# Substitutions in a minibinder against an S1 motif domain-containing protein

The target is an S1 motif domain-containing protein from Alphaproteobacteria.

Target sequence: MGPGGKVIREICESTGAKIDIDDDGTIKVAAVDNEAGQAAIDWVKSIVAEPELGVIYTGKVVKTVDFGAFVNFLGPRDGLVHISELLPGRVNKTTDVVKVDDEVKVKVIGFDDRGKVKLSMRLVDQETGADLEPEE

Starting binder sequence: GIVRRIKRLARRIRRAEDNRFIEMTVDALEEVFKGKEDEDISEAGYEYALAIIRSLIRLLKEDGAYALAEELQALYEEFYAMYLRNFNN

All structures and effects on binding described here are computed predictions, not measurements.

1. The first design changes the binder's alanine 28 to serine and tyrosine 48 to phenylalanine, and predicted affinity is far lower. Both original residues rest against target Phe67, and Tyr48 also touches target His82. The new complex cannot be modelled reliably, and neither substitution can be blamed alone.

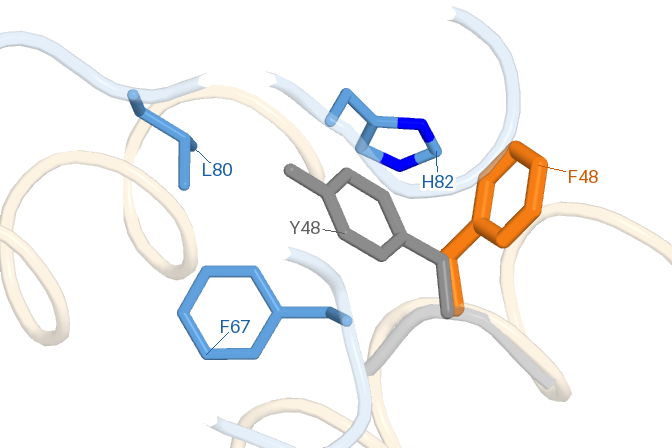
Tyrosine 48 to phenylalanine near Phe67, Leu80 and His82, with the old side chain gray, the new one orange and target residues blue. Here and below, any dashes link polar atoms that lie close in one sampled model; the text goes by what most predictions agree on, which may be fewer bonds.

2. Changing arginine 54 to isoleucine in helix 3 is predicted to be very harmful. Arg54 forms a salt bridge with target Asp66, which an uncharged side chain cannot replace. That loss is a likely cause, although no dependable binding arrangement emerges to show it.

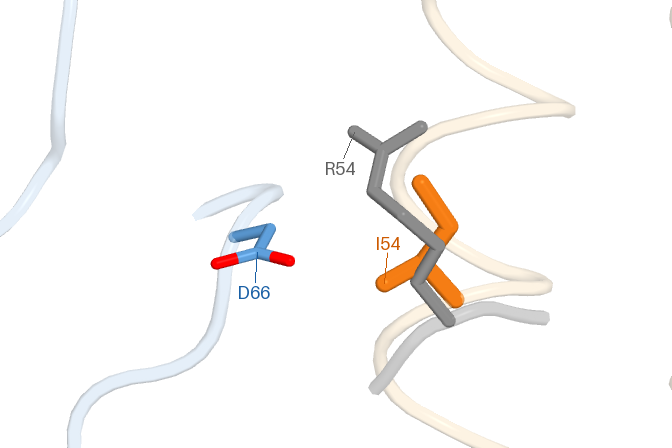
Arginine 54 to isoleucine beside target Asp66.

3. With isoleucine 52 to leucine, predicted affinity is again much lower. Ile52 lies against target Phe67, whereas the leucine design has no clear placement. Both residues are hydrophobic and equal in size, so the position of the branch may matter here.

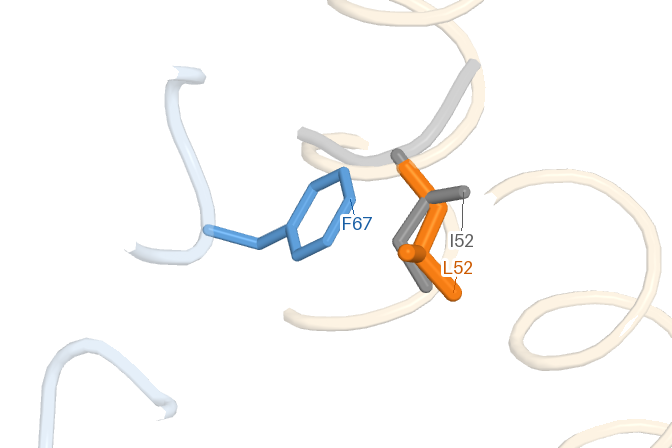
Isoleucine 52 to leucine beside target Phe67.

4. Tyrosine 48 to tryptophan is predicted to be harmful. The larger ring still touches target His82, but exchanges the contact with Phe67 for one with Ile83. It may be too bulky to sit as tyrosine does.

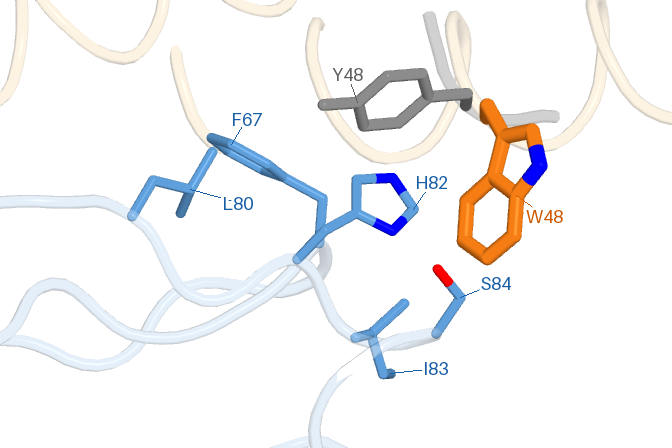
Tyrosine 48 to tryptophan near target Phe67, His82 and Ile83.

5. Arginine 20 to asparagine, together with glutamate 62 to glutamine, gives far lower predicted affinity. The pair removes the charges that form salt bridges with target Asp78 and Lys63, respectively. The resulting complex is too uncertain to interpret, and the two effects cannot be separated here.

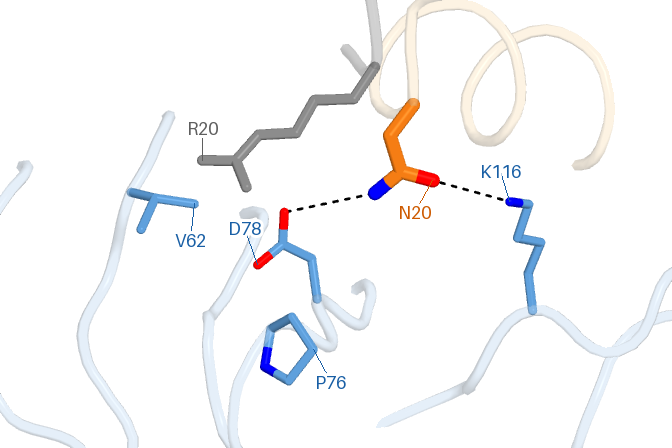
Arginine 20 to asparagine near target Val62, Asp78 and Lys116.

6. Glutamate 31 to aspartate in helix 2 is predicted to be harmless, though no improvement. The shorter acid keeps the salt bridge with target Lys118 and no longer lies close to the like-charged Asp112. Binder Asp27 meanwhile loses its salt bridge with target Lys116, so gains and losses may cancel. The starting design remains the best design so far.

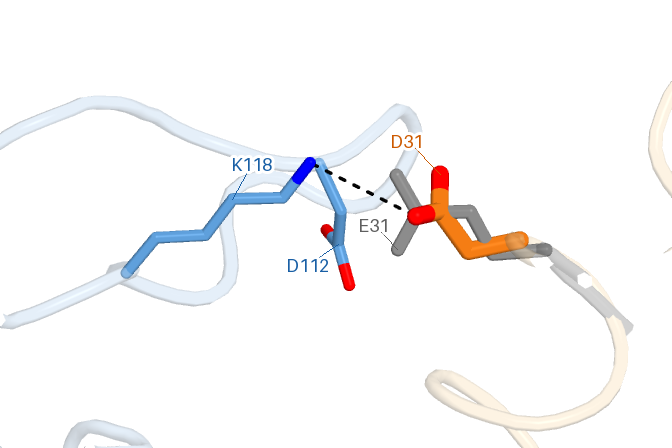
Glutamate 31 to aspartate near target Asp112 and Lys118.

7. For aspartate 27 to serine in helix 2, predicted affinity is higher. Asp27 forms salt bridges with target Arg114 and Lys116, but also brings its negative charge close to Asp112. Serine only grazes these residues, which suggests that relief from repulsion or crowding outweighs the lost bridges. This becomes the best design so far.

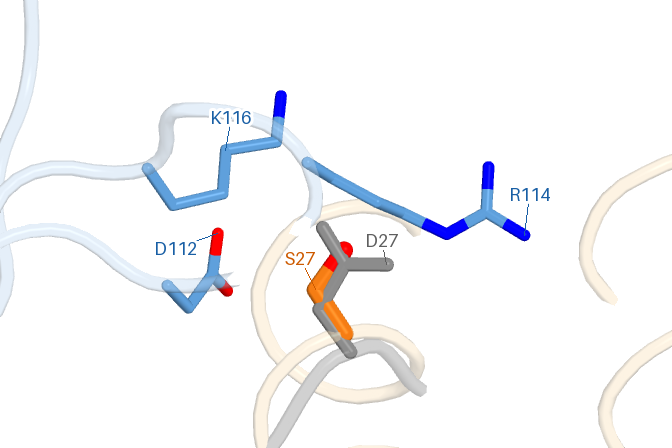
Aspartate 27 to serine near target Asp112, Arg114 and Lys116.

8. Changing glutamate 62 to serine lowers predicted affinity. The salt bridge from helix 3 to target Lys63 disappears, and the short, neutral serine finds no lasting partner. Made alone, this substitution supports a role for the acid at position 62.

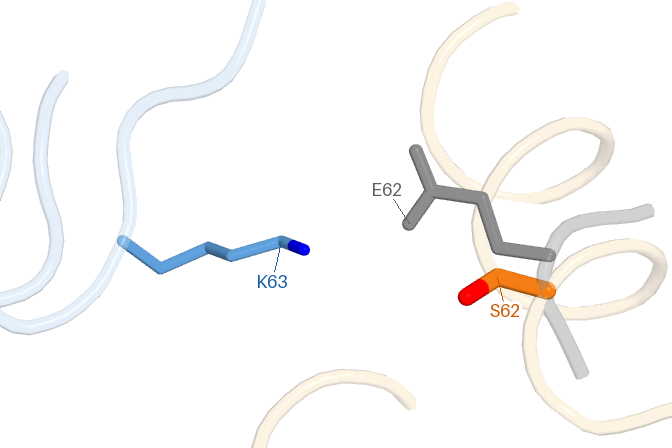
Glutamate 62 to serine beside target Lys63.

9. Glutamate 31 to tryptophan is predicted to be strongly harmful. It replaces the partner of target Lys118 with a large neutral ring, and no trustworthy complex results. Since aspartate is tolerated here, lost charge, added bulk or both are plausible causes.

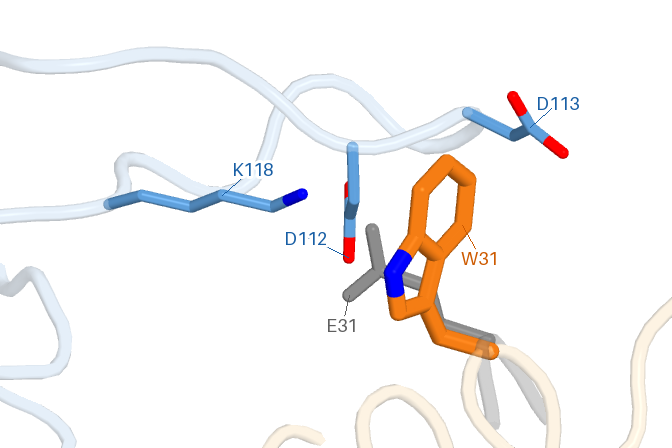
Glutamate 31 to tryptophan near target Asp112, Asp113 and Lys118.

10. The next design combines glutamate 23 to aspartate with threonine 25 to serine, and its predicted affinity is higher. Both helix 2 side chains become smaller but keep their partners: Asp23 forms a salt bridge with target Lys116, and Ser25 touches target Phe67. Binder Ala28 loses its contact with Phe67. These contacts do not explain the gain, and neither substitution can take sole credit. Both join Ser27 in the best design so far.

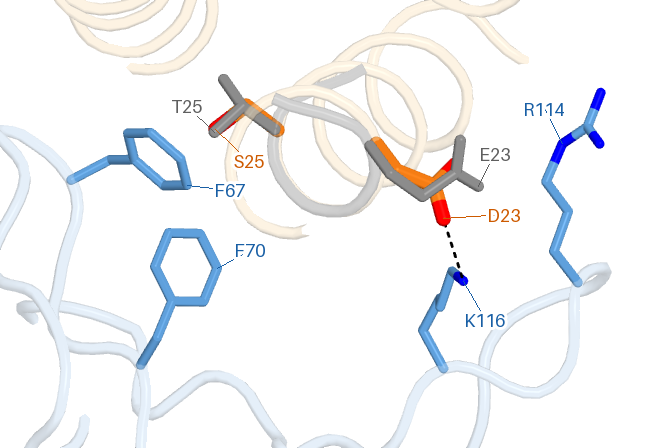
Glutamate 23 to aspartate and threonine 25 to serine near target Phe67, Phe70, Arg114 and Lys116.

11. Predicted affinity is far lower with phenylalanine 21 to methionine. Methionine still meets target Val62, Lys63 and Phe70, and also reaches Asp78, but binder Ser25 and Ser27 lose touch with target Phe67 and Lys116. A rigid aromatic ring may seat helix 2 on this largely hydrophobic patch better than a flexible chain does.

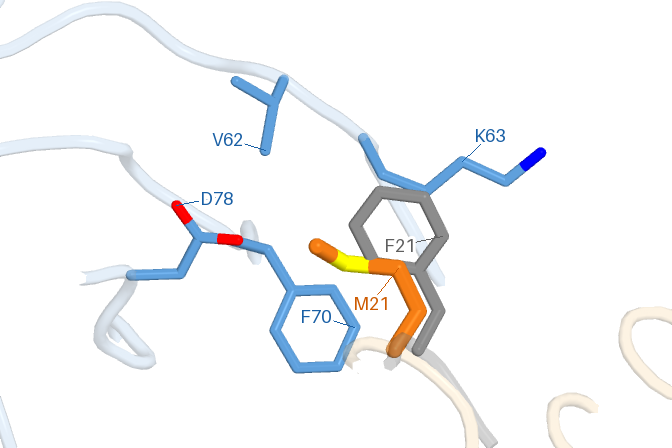
Phenylalanine 21 to methionine near target Val62, Lys63, Phe70 and Asp78.

12. Serine 27 to threonine is predicted to be harmful. In the best design so far, serine touches only target Lys116, while threonine also presses against Asp112 and Arg114. Threonine is uncharged, so the result suggests that size matters here as well as charge.

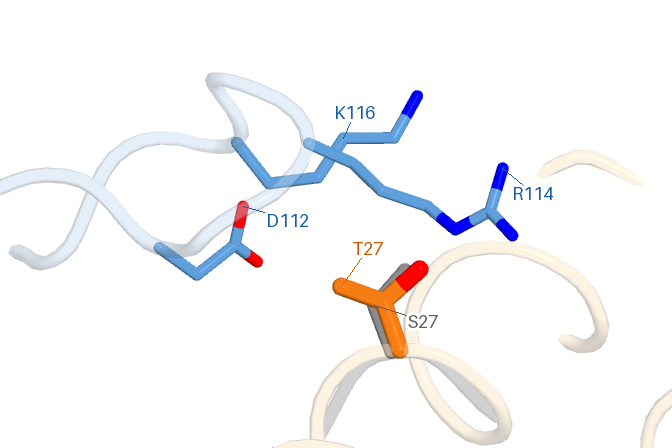
Serine 27 to threonine near target Asp112, Arg114 and Lys116.

13. Reverting serine 25 to threonine and serine 27 to aspartate makes predicted affinity much lower. Thr25 keeps the contact with target Phe67, and Asp27 regains its bridges to target Arg114 and Lys116 along with its closeness to Asp112. Binder Asp23 also pairs with Arg114, while Glu30 ceases to. The outcome agrees with the preference for serine in design 7, though Thr25 may contribute.

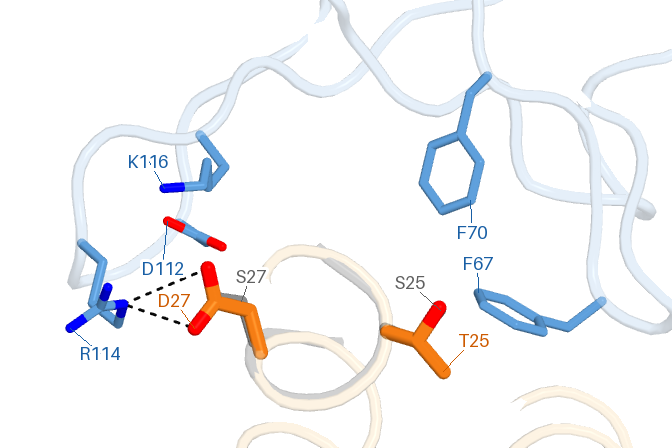
Serine 25 to threonine and serine 27 to aspartate near target Phe67, Asp112, Arg114 and Lys116.

14. Alanine 51 to serine with methionine 82 to glutamate leaves predicted affinity about the same. Either residue at position 51 only brushes target Asp66 and Phe67, and binder position 82, in helix 4, makes no sustained contact before or after. Neither substitution is kept.

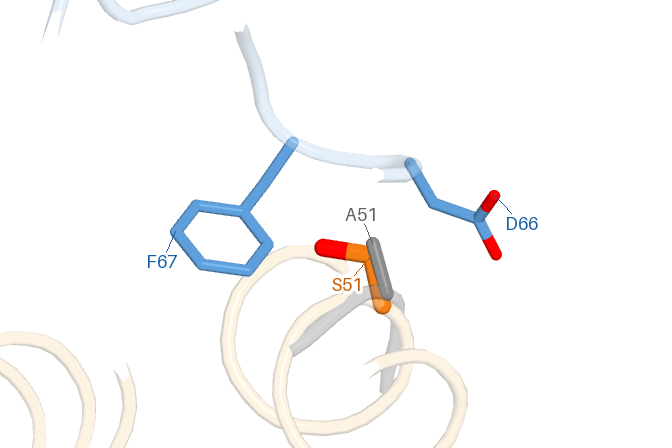
Alanine 51 to serine near target Asp66 and Phe67.

15. Tyrosine 48 to aspartate is predicted to be helpful. Aspartate gives up the ring's contact with target Phe67 but stays against His82 and gains a hydrogen bond to it, while binder Ala28 returns to Phe67. Together with the tryptophan result, this suggests that a compact polar partner for the histidine suits the site better than a large ring. Asp48 enters the best design so far.

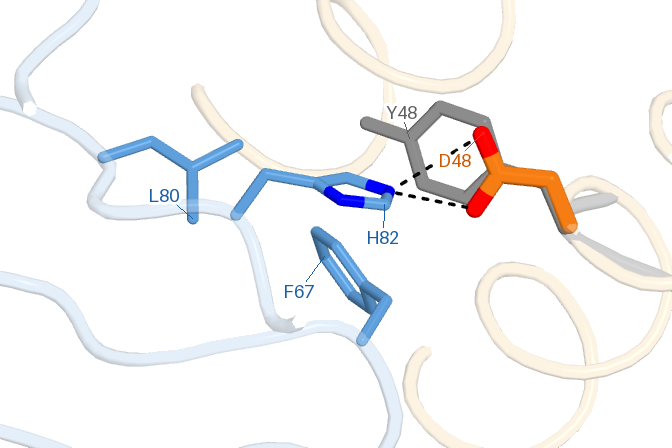
Tyrosine 48 to aspartate near target Phe67, Leu80 and His82.

16. Glutamate 17 to arginine is predicted to be harmless but brings no gain. Neither side chain in this binder loop makes a persistent contact with the target, which probably explains why reversing the charge matters little. Glu17 stays.

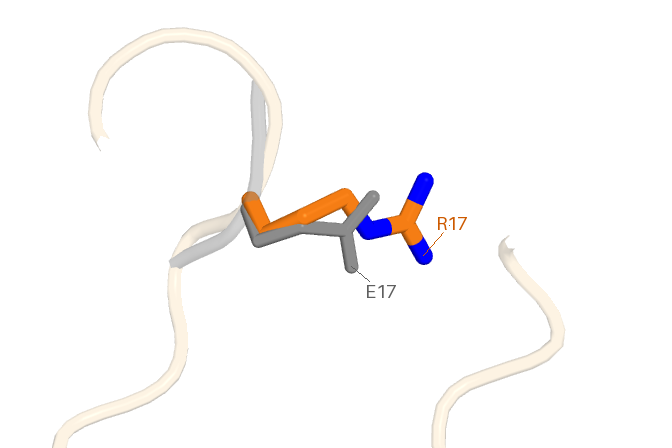
Glutamate 17 to arginine, with no target residue close enough to be drawn.

17. With arginine 20 to phenylalanine, predicted affinity is far lower. The ring lies against target Asp78 but cannot form arginine's salt bridge, and binder Met24 loses its own contact with Asp78. As in design 5, removing this positive charge accompanies a large decline, here without a second substitution.

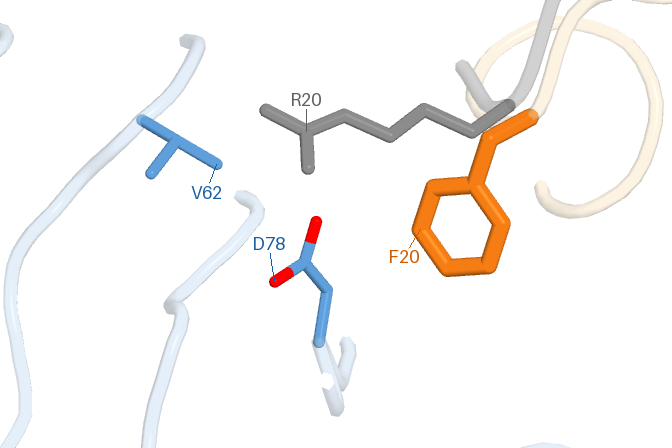
Arginine 20 to phenylalanine near target Val62 and Asp78.

Design 15 is the best overall, with a confidently modelled interface and far higher predicted affinity than the start. It carries glutamate 23 to aspartate, threonine 25 to serine, aspartate 27 to serine and tyrosine 48 to aspartate.

Final binder sequence: GIVRRIKRLARRIRRAEDNRFIDMSVSALEEVFKGKEDEDISEAGYEDALAIIRSLIRLLKEDGAYALAEELQALYEEFYAMYLRNFNN

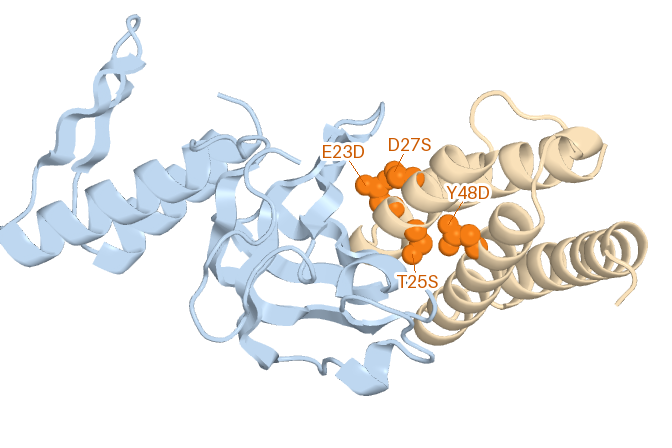
The final complex, with the target pale blue, the binder pale orange and side chains that differ from the start shown as orange spheres.

The predictions favor a binder that covers the target's exposed hydrophobic residues with well-fitted side chains: Phe21 against target Val62 and Phe70, and Ile52 against target Phe67. Even methionine and leucine, respectively, are poor replacements. Around these contacts they favor complementary charges, with arginines at binder positions 20 and 54 for target Asp78 and Asp66, glutamate at 62 for target Lys63, and either acid at 31 for target Lys118.

Elsewhere the predictions favor small polar side chains: serine at 27 beside target Asp112, Arg114 and Lys116, aspartate at 48 for target His82, and Asp23 with Ser25, which are supported as a pair. They argue against neutralizing the favored charges, placing tryptophan at 31 or 48, or using aspartate or threonine at 27, where additional contacts come with lower predicted affinity.